# Stepwise Design of a Minibinder Against a DUF3558 Domain-Containing Protein

The target is a DUF3558 domain-containing protein from Betaproteobacteria.

Target sequence: MNRFSLFLTAAFAAAPCAVLAQNDPCEILKIEEVNTLTAGNANKARANTTKAGLECSFLDAKQNAVLTVEIRGAKLPKAELDIEAENLQKIYRTSVKPVEIGDGGFWLTSKYELFFRKNKNIVRVVMNSNSDPKTIQARTESVGRLVETRLK

Starting binder, 67 residues: SEEELKYELYYRYLLRYLEDVKNGKNFPREEYYNEEEFEELIDDLGGLTDEEVEEIMSFHREVQAAQ

A model of the two together, with the target as the first chain:
């Protein structure tokens, strides 16, 4: 009569072949590379799972983000970045500049954010180092190009 | 659908805008909305439920009071 607690769920002996590789920005970028590209002093990487995807914040000793990278799965085949750019331009009263990274992207001018698509990935890159505004776009794009070459 | 994603992104980015204003980060204060301007933005975007609009307007008022 005591059948309700008698069996143990068997441990899986092998990983399922259906487990899809997911692009984790904390694994794609190393702290040394982040510090070179941002001229920052990050000493830890903090992973965060958001509703949309995976985020990595590279933090300095004071817990301030030096760089944040988010990678999410695209929900639409073509139009998703255009929708995102339209929304952000309206909400922040700003413009976007097209960028040639991956399958296409944009720079959100007054927020200093890079967005791009590669295959089914949408990537957001934000450099929070308060660096020179004359170079922040180019340096953020350099991070974006590195991430783009390493997406699965 | 595309339209559903559009409204999900509106809500997400409206909340983010309000957090950015609350924290005073990364854009000029002249780009902030007063209450009338923010209400006009929400009306122009459309697609939010009455409950979502009330939540967003309530948060905007809270952020403005903290300024």

Every structure and every binding outcome described here is a computer prediction, and nothing has been measured in a laboratory.

## 1. Glu2Ser

The first replacement is made in the starting binder, which serves as the parent sequence until a variant outscores it. Glu2 sits near the start of the binder's helix 1, where it lies against target Leu76 and Ile83. Serine is smaller and carries no charge.

Predicted affinity falls, and the parent sequence is kept. The model gives no reliable placement for the variant, so its contacts cannot be compared. A likely reason is that serine's short side chain offers less surface to Leu76 and Ile83.

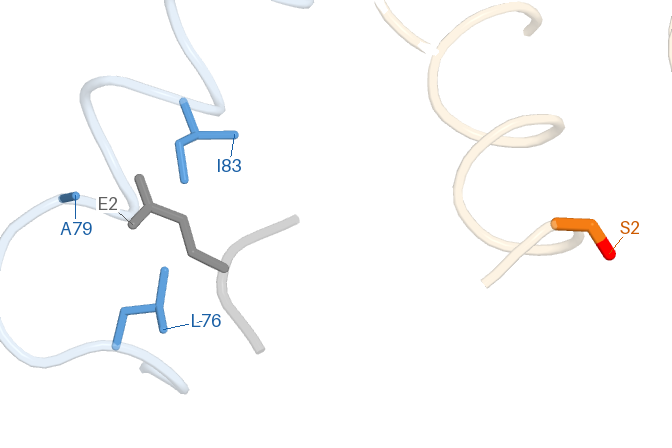
Glu2Ser, with the old side chain in gray, the new one in orange and target Leu76, Ala79 and Ile83 in blue; the variant is laid onto the earlier pose. Each close-up shows one of several predicted models, with close polar atoms joined by dashes; the description keeps to bonds found in a majority of the models.

## 2. Asn26Lys/Leu41Gln

Two replacements arrive together. Asn26, in the loop after helix 1, only just reaches target Ser110 and Lys111. Leu41, in helix 2, lightly touches target Lys90 and Ile91.

The pair is predicted to bind worse, so the parent sequence stays. With no trustworthy pose, the new contacts are unknown. Lysine may be unwelcome beside the like-charged Lys111, but this step cannot separate its effect from that of Gln41.

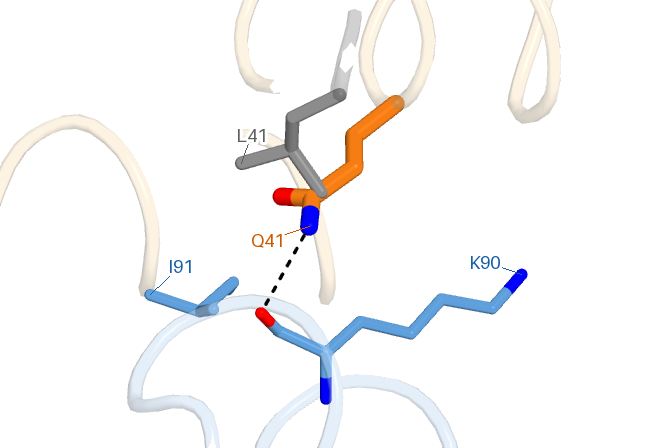
Leu41Gln, drawn with target Lys90 and Ile91.

## 3. Glu2Ile/Tyr17Met

Glu2 is replaced again, this time by a greasy residue, alongside a change at Tyr17. Tyr17, further along helix 1, packs against target Ile91 and Tyr92, and its backbone also hydrogen-bonds to Tyr92.

The double variant scores below the parent sequence, which is retained. Again no dependable pose emerges. Methionine has no aromatic ring to set against Tyr92, which may be part of the cost, though the share due to Ile2 is unresolved.

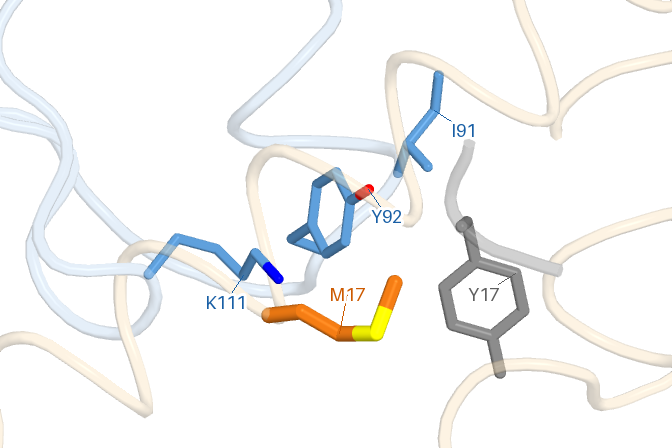
Tyr17Met, drawn with target Ile91, Tyr92 and Lys111; the variant is laid onto the earlier pose.

## 4. Asp20Tyr

Asp20 lies towards the end of helix 1. It forms a salt bridge with target Lys111 and a hydrogen bond to target Tyr92. Tyrosine is larger and aromatic, and it is neutral.

By the model, this variant is less likely to bind, and the parent sequence is unchanged. The variant's pose is too uncertain to read. The probable loss is electrostatic: tyrosine cannot supply the negative charge that answers Lys111.

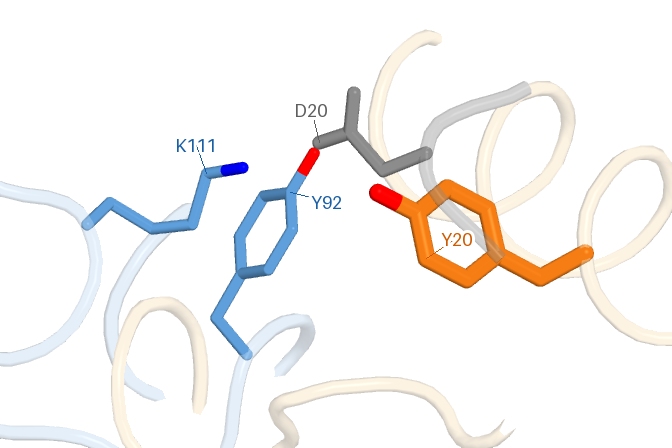
Asp20Tyr, drawn with target Tyr92 and Lys111; the variant is laid onto the earlier pose.

## 5. Tyr10Asn

Tyr10, in helix 1, packs against target Asn87. The replacement exchanges a bulky aromatic side chain for a small polar one.

Predicted affinity rises by a large margin, and Tyr10Asn enters the parent sequence. Asn10 now hydrogen-bonds to target Asn87. Elsewhere, binder Leu41 packs more fully on target Lys90, while Leu5 loses its packing on Lys75. One reading is that a smaller side chain suits this position better than the large tyrosine ring.

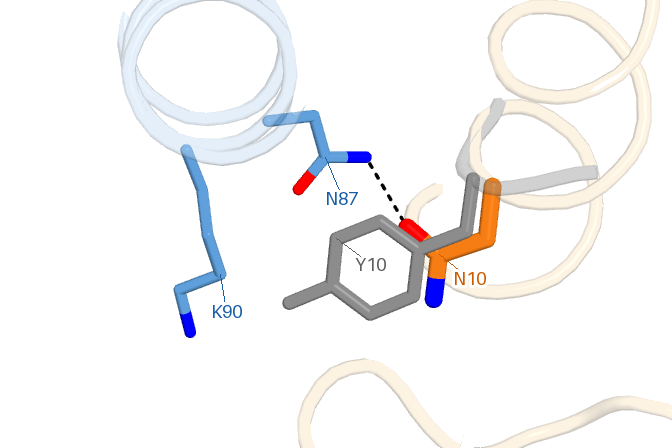
Tyr10Asn, drawn with target Asn87 and Lys90.

## 6. Glu37Phe

Glu37, in helix 2, forms a salt bridge with target Arg93. Phenylalanine replaces the acid with a large, uncharged aromatic ring.

The replacement is predicted to be strongly harmful, so Glu37 remains. No reliable pose is available to show where Phe37 goes. The simplest inference is that losing the negative charge opposite Arg93 is costly.

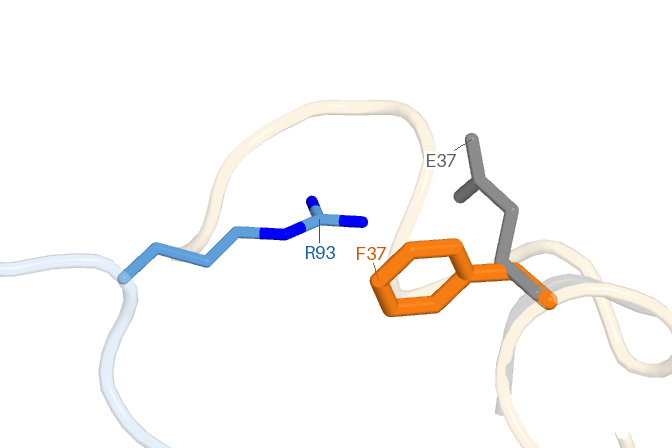
Glu37Phe, drawn with target Arg93; the variant is laid onto the earlier pose.

## 7. Leu41Gln

This replacement appeared in step 2 with a partner; here it stands alone, in the parent sequence that carries Asn10. Leu41 now packs on target Lys90 and Ile91.

The variant is predicted to bind worse, and Leu41 is kept. The Gln41 side chain hydrogen-bonds to the backbone of Lys90, but the packing on both target residues is gone. Apparently that one polar contact does not repay the lost hydrophobic surface.

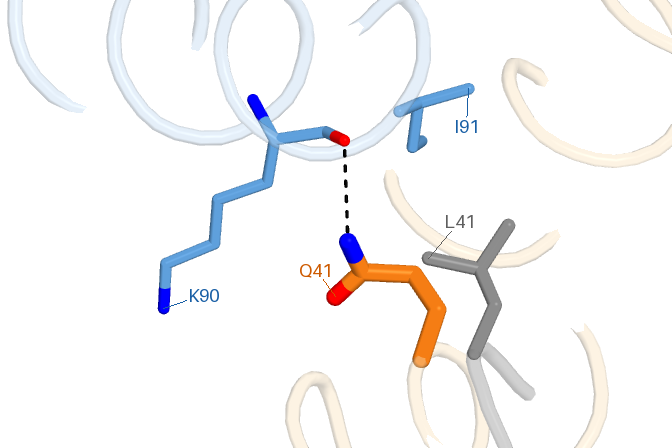
Leu41Gln, drawn with target Lys90 and Ile91.

## 8. Tyr32Ala/Glu39Arg

Both positions lie at the margin of the interface. Tyr32, in the loop before helix 2, just brushes target Arg93. Glu39, in helix 2, has no steady contact with the target.

This pair scores above the parent sequence and is carried forward. Ala32 still only grazes Arg93, and Arg39 touches nothing consistently. Binder Arg16 gains packing on target Tyr92, but the contacts do not explain why the pair helps, or which member matters.

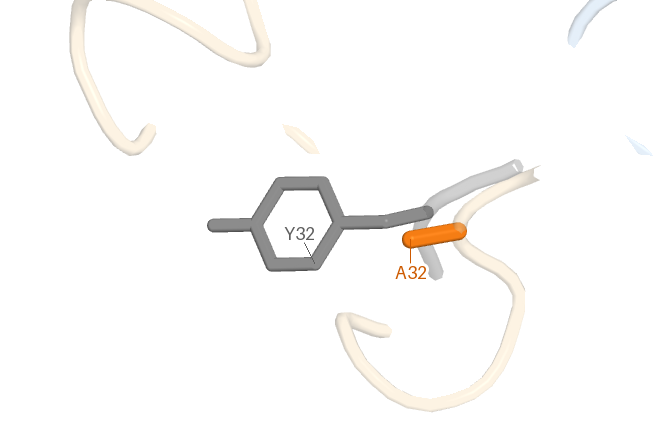
Tyr32Ala, with no target residue close enough to be drawn.

## 9. Asn10Leu/Tyr13Gln

Position 10 changes again, together with a neighbor one helical turn along. Asn10 hydrogen-bonds to target Asn87. Tyr13 hydrogen-bonds to target Glu84 and packs on Glu84 and Leu88.

Predicted affinity rises, and both replacements join the parent sequence. Leu10 packs on Asn87 without the hydrogen bond. The Gln13 side chain bonds to the backbone of Glu84 and also to Asn87, while packing on Glu84, Asn87 and Leu88. The whole pose shifts, so credit cannot be divided, but Gln13's mix of polar and packing contacts is a plausible contributor.

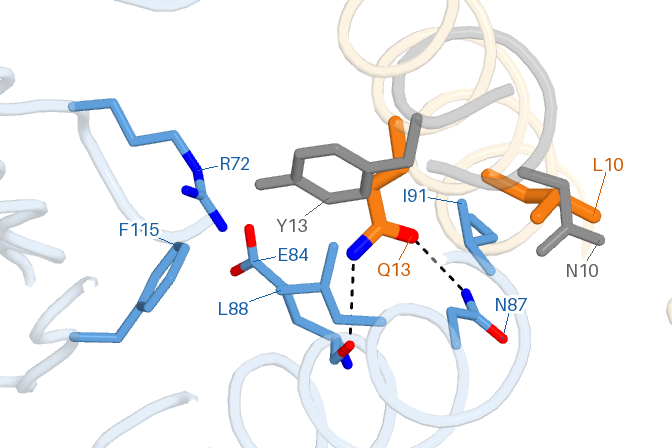
Asn10Leu/Tyr13Gln, drawn with target Arg72, Glu84, Asn87, Leu88, Ile91 and Phe115.

## 10. Glu8Lys/Leu45Met

Glu8, in helix 1, is barely in reach of target Lys75. Leu45, in helix 2, packs on target Lys90.

Predicted binding is about level with the parent sequence, which stays in place. Lys8 makes no steady contact. Met45 spreads over target Asn87, Lys90 and Ile91, yet binder Leu41 loses its packing on Lys90 and Tyr17 its backbone hydrogen bond to Tyr92. Gains and losses may simply offset each other.

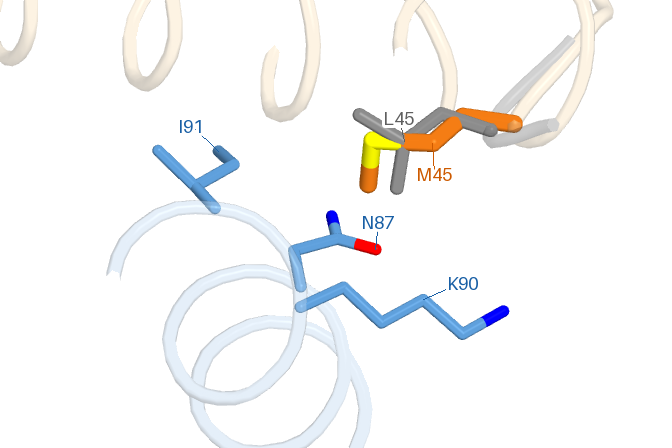
Leu45Met, drawn with target Asn87, Lys90 and Ile91.

## 11. Leu10His/Arg16Gln

Leu10 packs on target Asn87. Arg16, deeper in helix 1, forms a salt bridge with target Glu70 and packs on Arg124, despite the like charge there.

The double variant is predicted to bind far worse and is set aside. His10 hydrogen-bonds to Asn87, but Gln16 has only a faint contact with Tyr92, and the pose shifts. Glutamine carries no charge to pair with Glu70, a likely part of the loss, although His10 has not been tested separately.

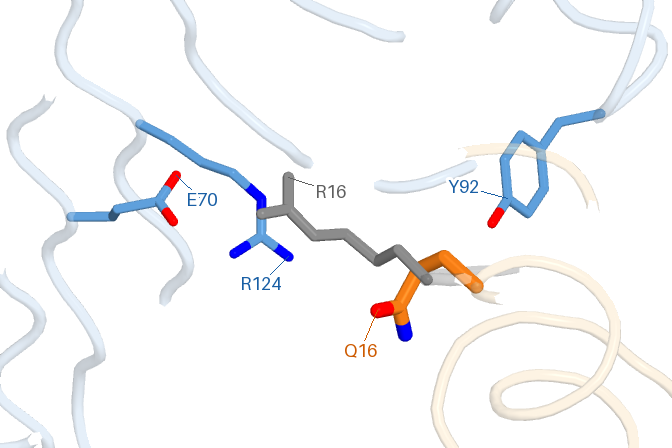
Arg16Gln, drawn with target Glu70, Tyr92 and Arg124.

## 12. Leu9Tyr/Tyr33Gly

Leu9, in helix 1, packs on target Glu84. Tyr33, in the loop before helix 2, uses its side chain to hydrogen-bond to the backbone of target Lys90 and Ile91, and it packs on Ile91 and Arg93.

By the model, this pair is much less likely to bind, and the parent sequence remains. Tyr9 does find contacts, hydrogen-bonding to Glu80 and packing on Glu80 and Ile83. Gly33, however, has no side chain to replace what Tyr33 provided. That gap probably matters, though Tyr9 and a shifted pose cloud the picture.

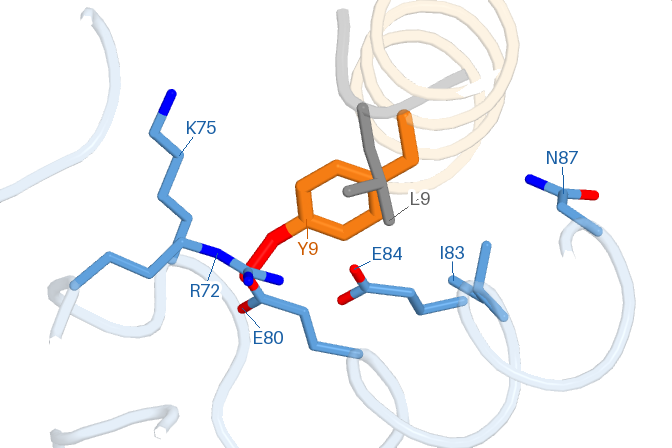
Leu9Tyr, drawn with target Arg72, Lys75, Glu80, Ile83, Glu84 and Asn87.

## 13. Asn26Met/Phe27Leu

Both residues belong to the loop after helix 1. Asn26 lightly touches target Lys111 and Asn128, while Phe27 packs on target Tyr92.

The pair is predicted to be harmless but no improvement, so the parent sequence is kept. Met26 still grazes Lys111, and Leu27 packs on Lys111 instead of Tyr92. The aromatic ring at position 27 may therefore be dispensable, as far as a paired test can show.

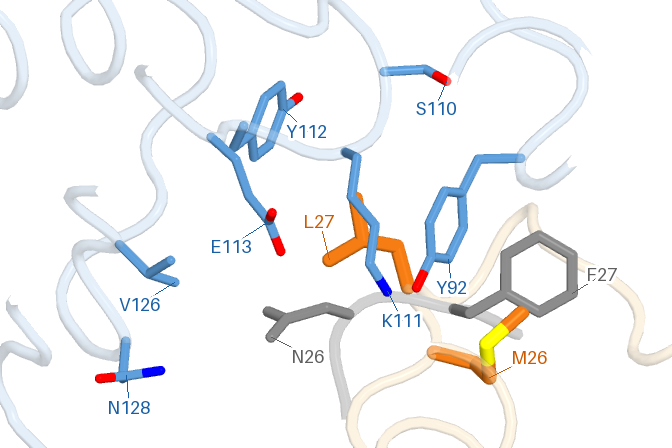
Asn26Met/Phe27Leu, drawn with target Tyr92, Ser110, Lys111, Tyr112, Glu113, Val126 and Asn128.

## 14. Lys6Arg/Gln13Met

Lys6, in helix 1, lightly touches target Leu76 and Ile83. Gln13 has the polar and packing contacts with Glu84, Asn87 and Leu88 described in step 9.

Predicted affinity falls sharply, and neither replacement is retained. Arg6 packs on Ile83, so contact there is not lost. Met13 still packs on Glu84, Asn87 and Leu88, but it has no polar group to restore the two hydrogen bonds. Their loss is the likeliest cause, with Arg6's effect unresolved.

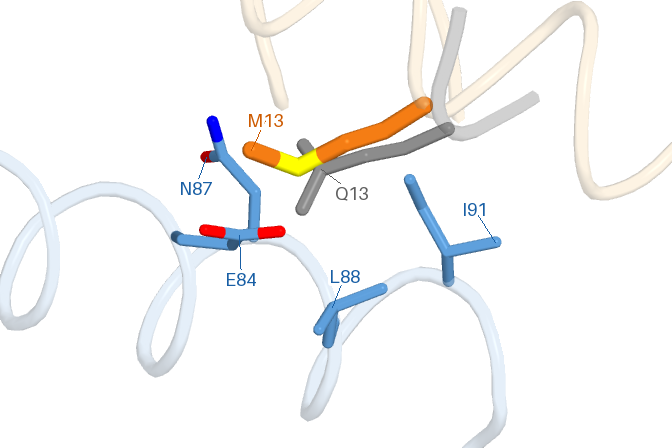
Gln13Met, drawn with target Glu84, Asn87, Leu88 and Ile91.

## 15. Glu30Met

Glu30 sits in the loop between the helices and has no steady contact with the target. Methionine removes its charge and adds a flexible hydrophobic side chain.

The model sees little difference, and the parent sequence is unchanged. Met30 packs on target Tyr92, but two backbone hydrogen bonds disappear: Tyr17 to Tyr92 and Glu31 to Arg93. The new packing may be cancelled by these losses.

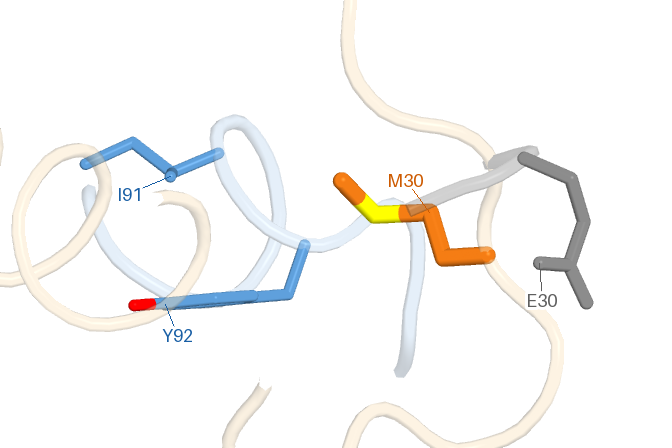
Glu30Met, drawn with target Ile91 and Tyr92; the old binder is laid onto the new pose.

## 16. Leu5Met/Glu37Leu

Leu5, near the start of helix 1, packs on target Lys75 and Leu76. Glu37 now only skims target Arg93.

This variant scores far below the parent sequence and goes no further. Met5 keeps the same two contacts, whereas Leu37 has none. Binder Glu31 gains a salt bridge with Arg93, yet the Tyr33 side chain loses its hydrogen bond to the backbone of Lys90. Removing the acid at position 37 is a reasonable suspect, but the pair leaves this unproven.

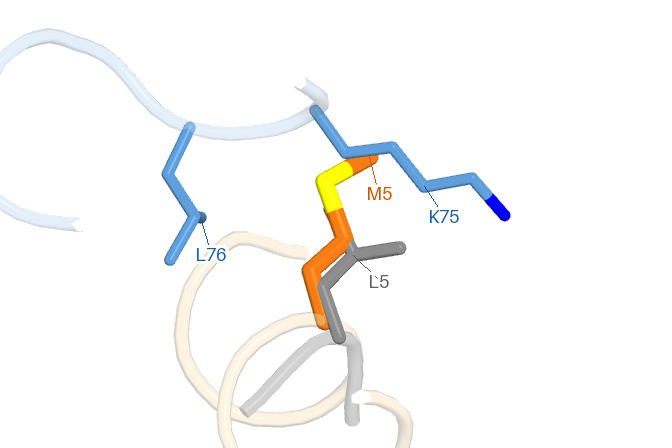
Leu5Met, drawn with target Lys75 and Leu76.

## 17. Phe27Pro/Arg29Glu

Position 27 returns, paired with Arg29 in the same loop. Phe27 packs on target Tyr92; Arg29 has no steady contact.

The pair is predicted to be helpful and becomes part of the parent sequence. Pro27 packs on Tyr92, Ser110 and Lys111, and the backbone of nearby Lys25 gains a hydrogen bond to Lys111. Glu29 still touches nothing steadily. Proline's broader packing may help, but Glu29's contribution is unknown.

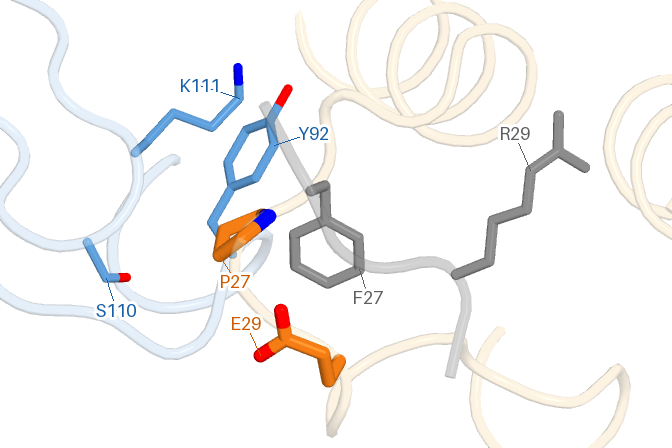
Phe27Pro/Arg29Glu, drawn with target Tyr92, Ser110 and Lys111.

## 18. Pro28Phe/Glu31Leu

Pro28, beside the new Pro27, barely meets target Ser110. Glu31, a little further along the loop, is only marginally in contact with target Arg93.

The replacements are predicted to be severely harmful, and the parent sequence stands. Phe28 packs on Tyr92, Ser110 and Lys111, but Pro27 loses its place against Tyr92, and Leu31 has no steady contact. The large ring may crowd out its neighbor; the added contacts clearly do not rescue the prediction.

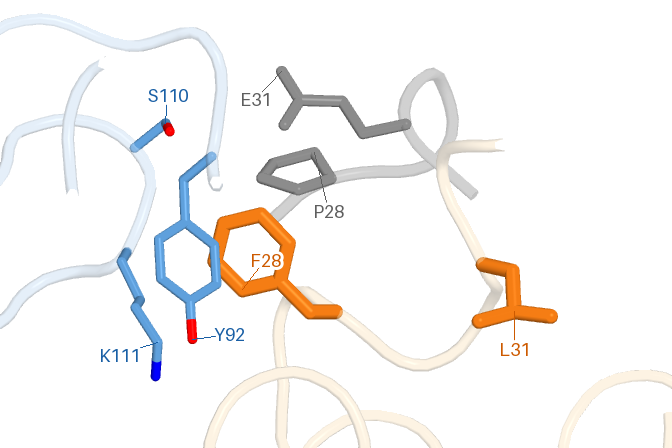
Pro28Phe/Glu31Leu, drawn with target Tyr92, Ser110 and Lys111; the old binder is laid onto the new pose.

## The best design and what the target wants

The best design overall is the parent sequence left by step 17. It differs from the start by Tyr10Leu, Tyr13Gln, Phe27Pro, Arg29Glu, Tyr32Ala and Glu39Arg, and its predicted affinity is far higher.

Final binder: SEEELKYELLYRQLLRYLEDVKNGKNPPEEEAYNEEEFRELIDDLGGLTDEEVEEIMSFHREVQAAQ

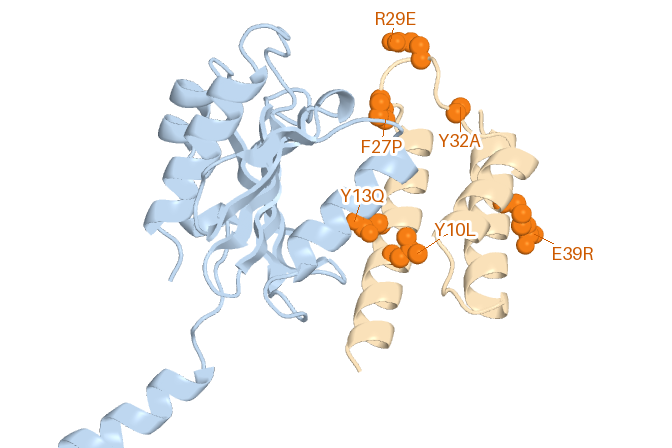
The whole final complex, with the target in pale blue, the binder in pale orange and the side chains that differ from the start as orange spheres.

The predictions favor a helix 1 that combines packing with well-placed polar groups. Position 10 favors a compact side chain over tyrosine: asparagine and then leucine do well, while histidine fails only in company with Arg16Gln. Position 13 favors glutamine, which packs and hydrogen-bonds around target Glu84 and Asn87. Asp20 should stay acidic to face target Lys111, and Arg16 is best left positive near Glu70.

Around target Lys90 and Ile91, the predictions favor a hydrophobic residue at position 41, where glutamine is worse even alone. Tyr33 supplies both packing and hydrogen bonds, so glycine there looks risky. In the loop, Pro27 is favored in combination with Glu29.

What to avoid is chiefly the loss of matched chemistry. Phenylalanine in place of Glu37 is strongly disfavored, and leucine there also fails, though alongside another change. Replacing Glu2 has not helped either. Finally, extra contact is no guarantee: Phe28 touches more of the target, yet its pair is predicted to bind far worse.